# A nanobody at the active site of thioredoxin

A bulky tryptophan sits just ahead of the catalytic cysteines of this target, a thioredoxin from Streptosporangiales. The starting nanobody is modelled against that ring and the surface beside it. All structures and binding effects here are inferred by computation, and none has been observed.

Target sequence: MSTAIATTDTFDELINGDLPVLVEFGAVWCGPCRMIEPVLEEMSVEYADRLRVAKIDVDEHPEIAMRYGALSVPTLILFKDGEQIRRTVGARPKRQLLKALEGGF

Starting nanobody sequence: QVQLVESGGGLVQAGGSLRLSCVVSGSTFSLSAFGWYRQAPGKQRELVAAIMVGGNTHYVDSVKGRFTISKDNAKKTVYLQMNSLKPEDTADYFCNLGGAGEPGGEVWGQGTQVTVSS

This is the structural model for those sequences.
Amino acid sequence: MSTAIATTDTFDELINGDLPVLVEFGAVWCGPCRMIEPVLEEMSVEYADRLRVAKIDVDEHPEIAMRYGALSVPTLILFKDGEQIRRTVGARPKRQLLKALEGGF
Amino acid sequence: QVQLVESGGGLVQAGGSLRLSCVVSGSTFSLSAFGWYRQAPGKQRELVAAIMVGGNTHYVDSVKGRFTISKDNAKKTVYLQMNSLKPEDTADYFCNLGGAGEPGGEVWGQGTQVTVSS
């Protein structure tokens, strides 16, 4: 399965699941967010057995964006057992993204 | 390079009001999102009010209805109007910016202290 869509109603269940979850905080007006979408889809398939990938729109779900201070998009947060363990801002090549997340899944 | 200067804090009685200002330089102000954060001693900095690139405003529940974020593009200034202040609002207040591809949160000003007494 590819990247999941998170909402305010599903977010807490998502980040407390069995696998670490990489969440992209993004927006429809965010060009850089579209640039990393293929990388996120690739990762969601390649690491499906040990990582879940999701995205959430900060304008549609401002409560979640406020909770994590996601004013810049894209912001990528890796959650494990409901806790934020990695955070990176901006569109990055896959290798750099994987390095920023190293050790988290 | 972005610079942020917060002002307007002080000592105020519960139920009182303050207006915070944040003068921003070194950014494309009109194309940025902005937020007001607060940090009480021993706690993490939390975002309490935001004004998005499109102008929509958002607030955490604890301040909704009492705080209003706004901006003045000509003065490159972000405001936080704080009404009906409570002792729990006591904190250092900081502004910062965001937006598409903008690495916000890495440069902070000195903040402005708000102390709400009973």

Numbering runs sequentially along each chain and follows no antibody scheme. On the target, the tryptophan is W29, and the site continues across a loop carrying L71, S72 and V73 to the helical residues P62 and M66. Each mutant is made from, and compared with, the best design so far, called the reference.

## Around the target's L71 and S72

The binder's G35, in CDR1, only grazes the target's L71. Is G35V a stronger binder, a weaker one, or no different?

It is predicted to be much weaker, and no reliable bound arrangement emerges. Glycine has no side chain, so a branched valine may take up room that L71 needs.

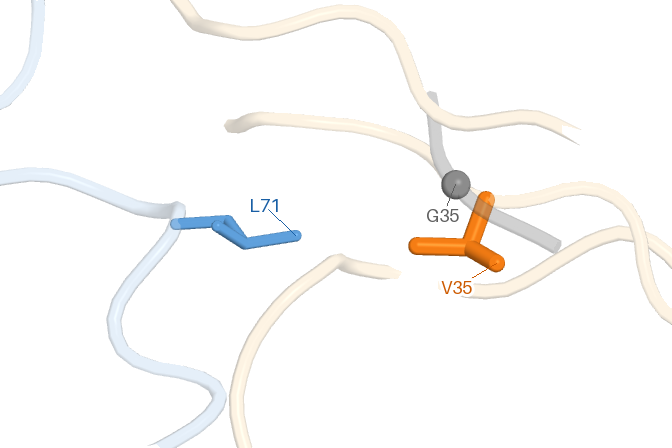
G35V beside the target's L71, with the old side chain gray, the new one orange and target residues blue. Here and below, any dashes link polar atoms that lie close in one sampled model; the text goes by what most predictions agree on, which may be fewer bonds.

Besides G35, the binder's G98 in CDR3 lightly touches the target, at L71 and S72. What does G35D+G98S do to the interaction?

It loosens it greatly in the prediction, leaving the docking uncertain. A charge beside a leucine is probably costly, though the serine could share the blame.

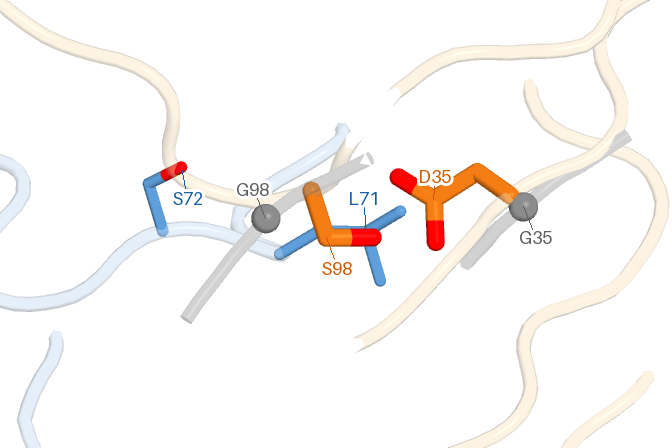
G35D+G98S near the target's L71 and S72, with the mutant laid onto the earlier design's pose.

P103, in the binder's CDR3, brushes the target's S72 and V89. Does P103Q weaken the interaction?

Yes, the predicted interaction weakens. The glutamine finds no lasting partner, although the binder's A50 now rests on the target's L71. Proline restricts the backbone and may help hold CDR3 in shape.

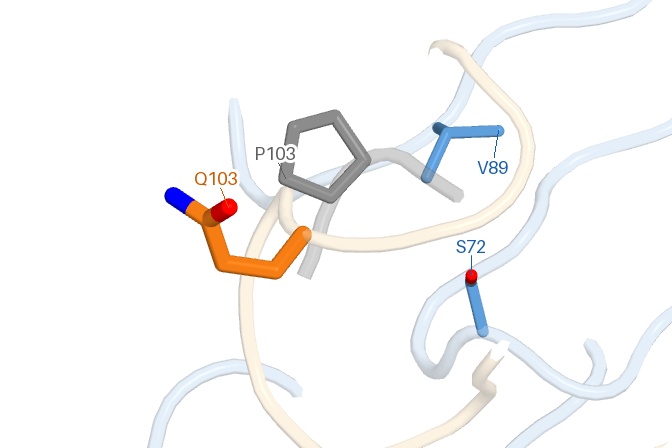
P103Q with the target's S72 and V89.

The binder's F34 and G35 both lie at the fringe of the target's L71. Is F34L+G35F stronger, weaker or unchanged?

It is much weaker by prediction, with no dependable placement on the target. A ring at position 35 plausibly crowds the site, but the replacement at 34 may contribute.

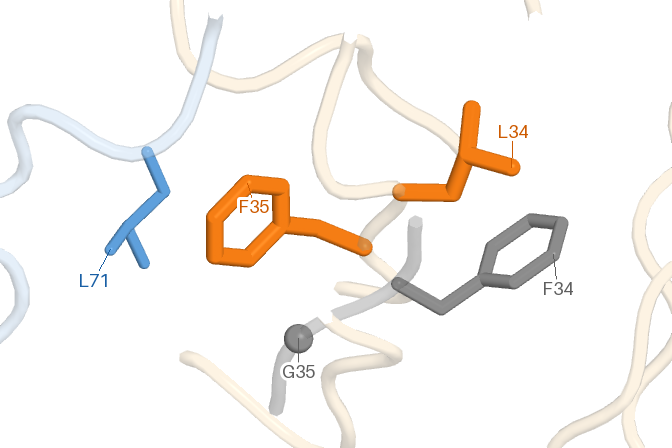
F34L+G35F beside the target's L71.

N96, at the base of the binder's CDR3, makes only glancing contact with the target's L71. How does N96I affect the interaction?

The modelled interaction loosens. Isoleucine does settle against L71, but the binder's Y37 loses that leucine, and its G99 loses backbone hydrogen bonds to the target's L71 and V73. The new hydrophobic contact seems to displace more valuable ones.

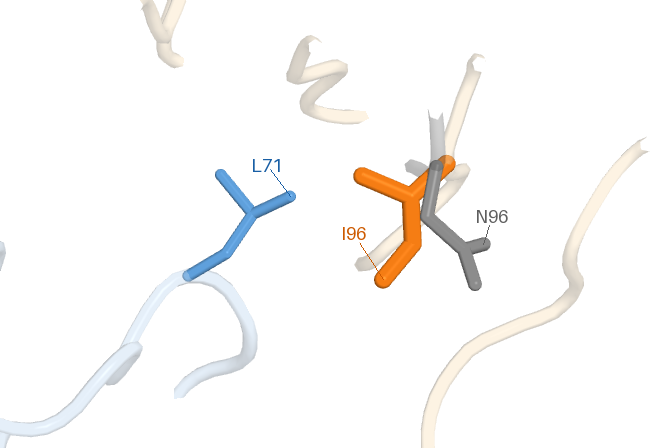
N96I beside the target's L71.

In the binder's CDR2, Y59 skims the target's M66, much as G35 skims L71. Does G35E+Y59F weaken the interaction?

Yes, a large loss is predicted, and the complex cannot be placed with confidence. Y59F is not tested alone, but glutamate fits the pattern of side chains faring badly at position 35.

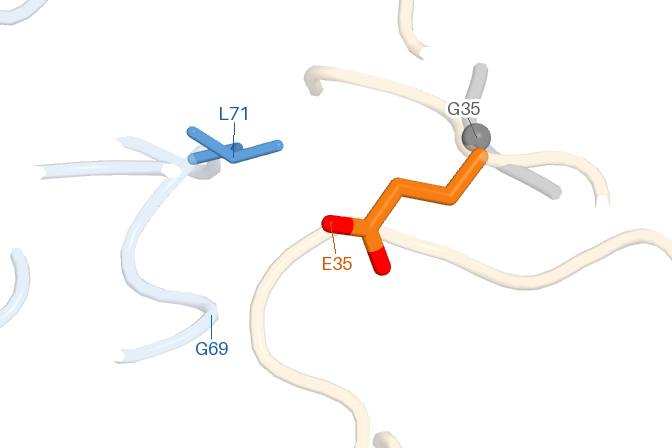
The G35E replacement near the target's G69 and L71.

The binder's G99 hydrogen-bonds, backbone to backbone, with the target's L71 and V73, while F34 just reaches L71. Is F34A+G99L stronger, weaker or unchanged?

Predicted binding is about the same. A34 still grazes L71, and the L99 backbone keeps the bond to V73 while trading L71 for S72. The binder's Y37, H58 and A100 lose their packing with the target's L71, M66 and W29, respectively. The contacts do not explain why this costs so little.

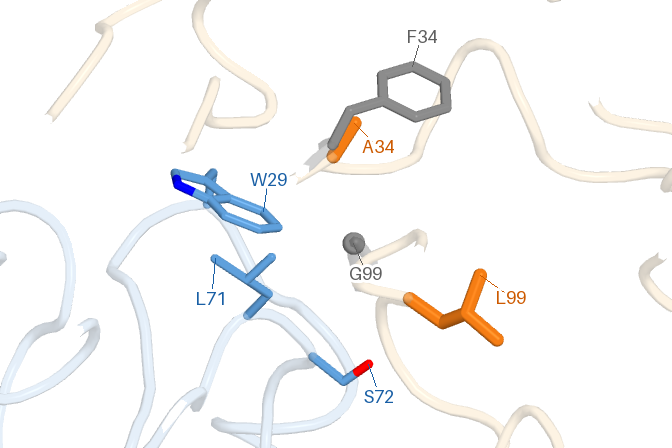
F34A+G99L with the target's W29, L71 and S72.

## The face from W29 to M66

The binder's A50, in CDR2, lightly touches the target's M66 and L71, and A100, in CDR3, lies against W29 and C30. What does A50Q+A100I do to the interaction?

It is predicted to loosen it. Q50 presses on M66 and L71, and I100 on W29 and P32. The binder's H58 gains contact with the target's D59, and G99 bonds to S72, but L47 loses L71 and H58 loses M66. A polar glutamine may be intruding on a hydrophobic patch, though the two replacements are not separated.

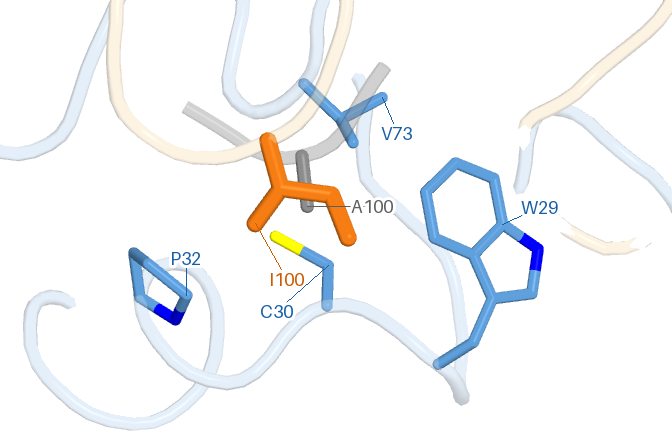
The A100I replacement with the target's W29, C30, P32 and V73.

The binder's H58 rests on the target's P62 and M66, and its L97 brushes S72. Does H58Y+L97I weaken the interaction?

Yes, according to the prediction. Y58 keeps that packing and adds hydrogen bonds to the target's D59, including its backbone, while I97 still brushes S72. The binder's M52 loses L71, however, and the added bonds may not repay that loss.

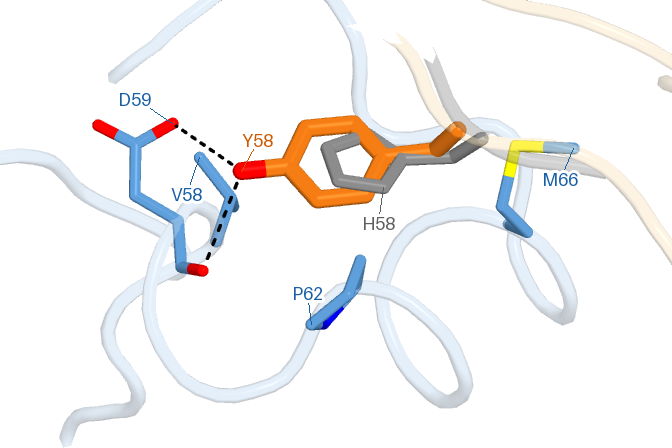
The H58Y replacement with the target's V58, D59, P62 and M66.

M52, in the binder's CDR2, leans on the target's L71, and G104, in CDR3, grazes S72. Is M52H+G104N stronger, weaker or unchanged?

It is computed to be much weaker, with no trustworthy docking. A rigid, polar histidine probably suits leucine less well than flexible methionine does, but N104 may also matter.

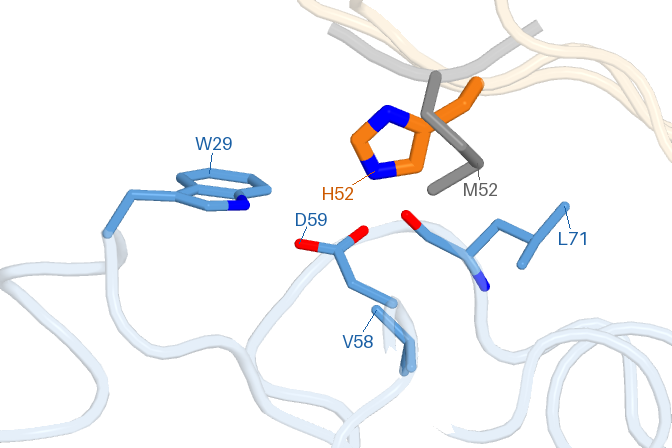
The M52H replacement with the target's W29, V58, D59 and L71.

The backbone of the binder's E102 hydrogen-bonds to the target's S72, and A50 sits at the edge of M66 and L71. How does A50I+E102W affect the interaction?

The predicted interaction loosens sharply, and the binder's position becomes uncertain. Either larger residue could be responsible, although both mutants that enlarge position 50 fare poorly.

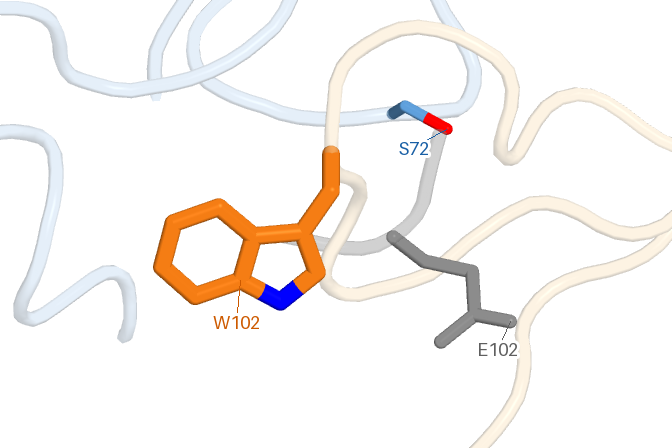
The E102W replacement near the target's S72, with the mutant laid onto the earlier design's pose.

A33, in the binder's CDR1, has only a faint contact with the target's L71. Does A33Y weaken the interaction?

Yes, it does in the model. The tyrosine hydrogen-bonds to the target's W29 and D59 and lies against W29, V58 and L71. Yet the binder's Y37 loses L71, and G101 loses its backbone bond to V73. As with N96I, new contacts appear to come at the expense of better ones.

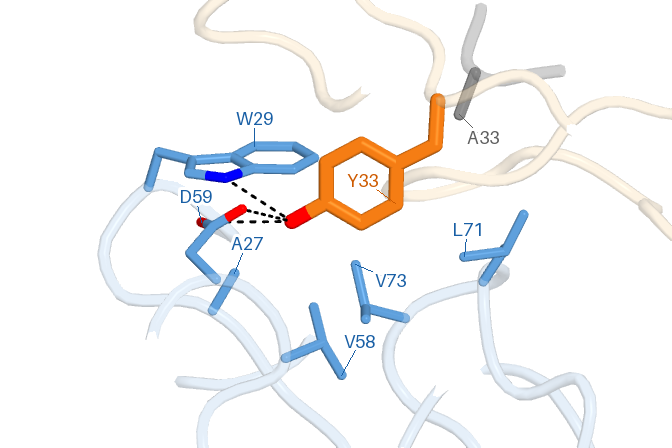
A33Y among the target's A27, W29, V58, D59, L71 and V73.

The binder's A100 meets the target's W29 and C30, while G104 just reaches S72. Is A100I+G104T stronger, weaker or unchanged?

It is predicted to be stronger, and it becomes the reference. I100 lies against W29 and P32, T104 lightly touches the target's G69, L71, S72 and R87, and the binder's G99 gains a backbone bond to S72. Isoleucine plausibly covers the tryptophan and proline rings better than alanine. Still, A100I is never tested alone and lost ground alongside A50Q, so the credit goes to the pair.

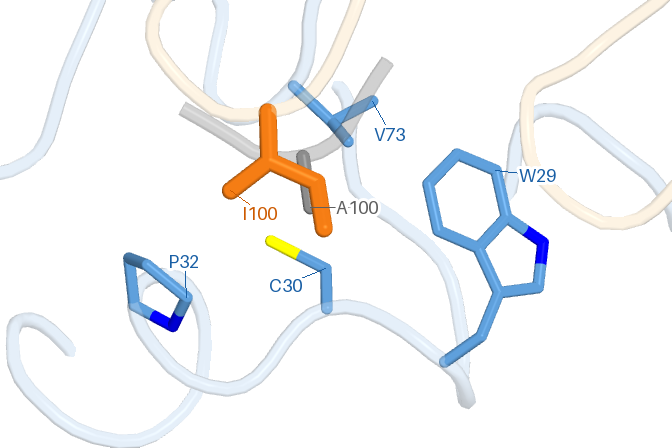
The A100I replacement with the target's W29, C30, P32 and V73.

## The contacts at L71, W29 and D59

In the reference carrying A100I+G104T, the binder's G35 still grazes the target's L71. What does G35V do to the interaction here?

Again the predicted interaction loosens greatly. This time a complex is modelled, with valine against L71, but the binder's Y37 and L47 lose that leucine, and L47 also loses G69. In CDR2, M52, N56 and H58 pick up the target's P62, D59 and E63, respectively. This suggests that the valine pushes the binder out of its seat.

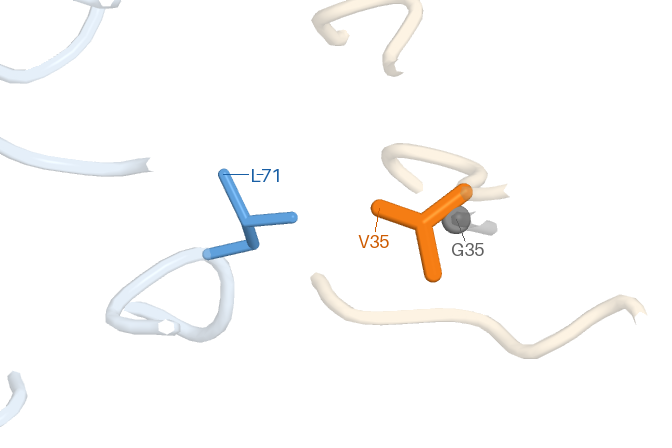
G35V beside the target's L71.

The binder's V53 touches the target's W29, and I100 touches both W29 and P32. Does V53I+I100V weaken the interaction?

Yes, it is expected to. Both replacements keep the same partners, but the binder's H58 loses a hydrogen bond it makes to the target's D59 in the reference. The fit around W29 may be sensitive to small changes in size, though neither replacement is isolated.

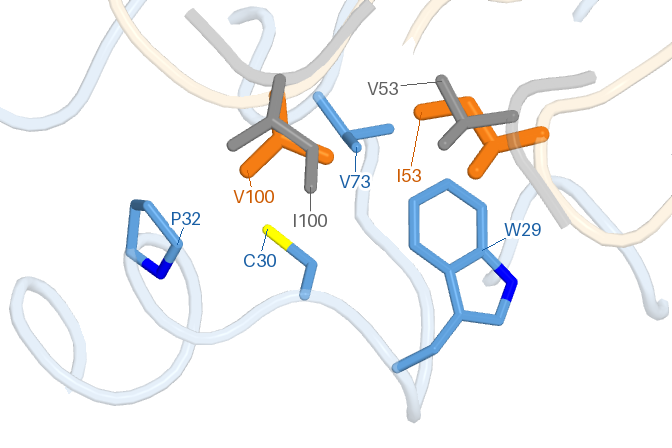
V53I+I100V with the target's W29, C30, P32 and V73.

N56, in the binder's CDR2, rests against the target's D59 and hydrogen-bonds to it. Is N56D stronger, weaker or unchanged?

It is a weaker binder in the prediction. D56 holds no stable contact, the binder's H58 loses its bond to D59, and V60 leaves the target's M66. Swapping a hydrogen-bond donor for a negative charge probably makes CDR2 repel the aspartate.

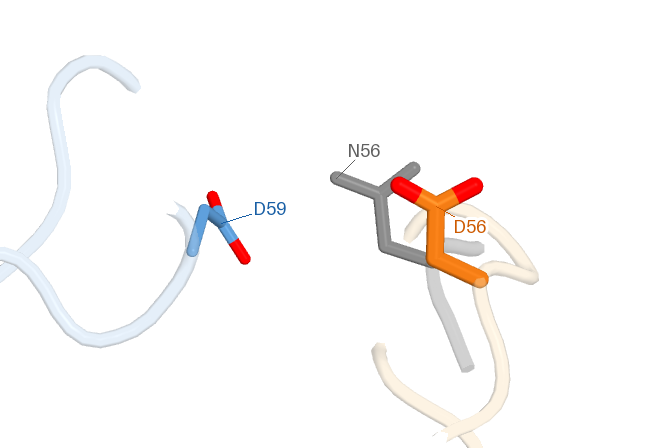
N56D beside the target's D59.

G54, also in the binder's CDR2, only skims the target's W29. How does G54N affect the interaction?

The predicted interaction tightens, and this mutant becomes the reference. Asparagine now lies against W29, with no other contacts changing. Its small, flat amide probably covers more of the ring without disturbing the neighbors.

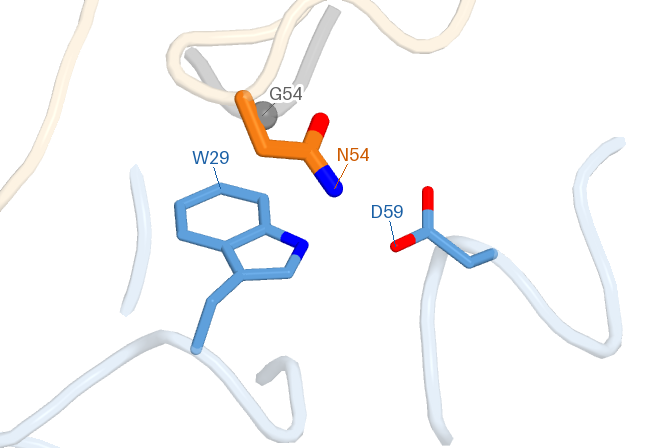
G54N with the target's W29 and D59.

## CDR3 along the target's V73

The binder's G101 forms a backbone-to-backbone hydrogen bond with the target's V73. Does G101P weaken the interaction?

Yes, the predicted loss is large. Proline contacts the target's S72 and V89, but the V73 bond is gone. The binder's G99 also loses its bond to S72, while L47 and A50 lose the target's G69 and M66. Proline has no backbone NH and little flexibility, and either could spoil the pairing.

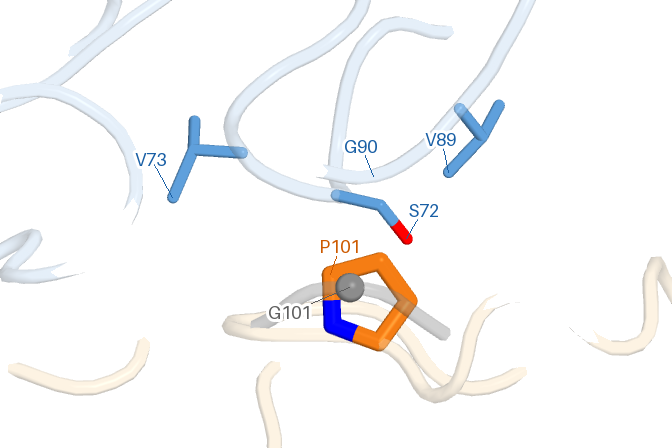
G101P with the target's S72, V73, V89 and G90.

The binder's I100 covers the target's W29 and P32, next to the bond from G101 to V73. Is I100A+G101S stronger, weaker or unchanged?

It is predicted to be much weaker. Neither new residue keeps a consistent contact, and the binder's L47 and A50 again lose the target's G69 and M66. Alanine worked at position 100 in the starting design, which casts suspicion on the serine without isolating it. Position 101 may need a backbone shape that glycine adopts most easily.

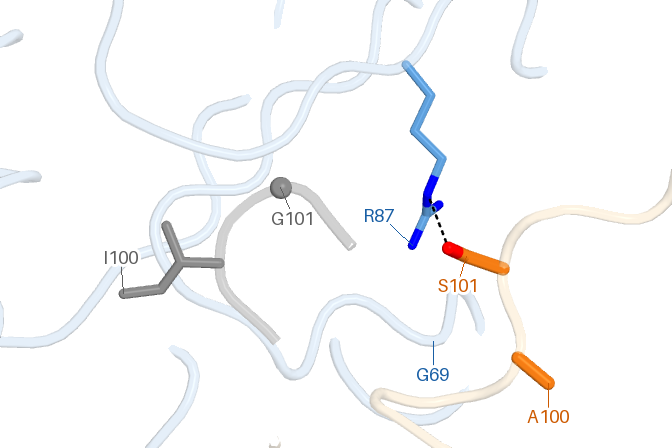
I100A+G101S near the target's G69 and R87, with the old binder laid onto the new pose.

## The whole interface

The best design carries G54N+A100I+G104T. It is predicted to bind far better than the starting nanobody, and its interface is modelled with confidence.

Final nanobody sequence: QVQLVESGGGLVQAGGSLRLSCVVSGSTFSLSAFGWYRQAPGKQRELVAAIMVNGNTHYVDSVKGRFTISKDNAKKTVYLQMNSLKPEDTADYFCNLGGIGEPTGEVWGQGTQVTVSS

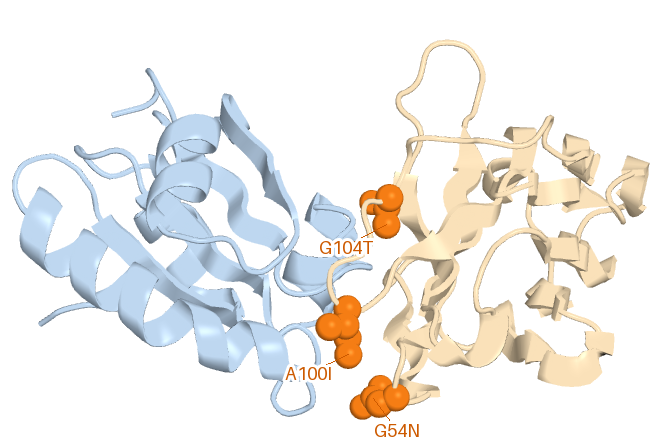
The final complex, with the target pale blue, the binder pale orange and the side chains that differ from the start as orange spheres.

What does this target want from a binder?

The predictions favor close cover for the target's W29, supplied by the binder's hydrophobic M52, V53 and I100 and the small amide of N54. I100 also reaches P32, and its gain comes together with T104. For the target's G69, L71 and M66, they favor the nonpolar surface of the binder's Y37, L47, M52 and V60, with a small alanine at 50 and glycine at 35. The target's D59 is best met by uncharged hydrogen-bonding groups such as the binder's N56 and H58. Its L71 to V73 stretch pairs with the backbone of the binder's G99, G101 and E102, with glycine favored at 101 and proline at 103 nearby.

The predictions disfavor every side chain tried at binder position 35, a negative charge facing the target's D59, and proline at 101. They also disfavor added bulk near the target's L71 when it displaces Y37, L47 or the CDR3 backbone bonds, even if it makes new contacts of its own.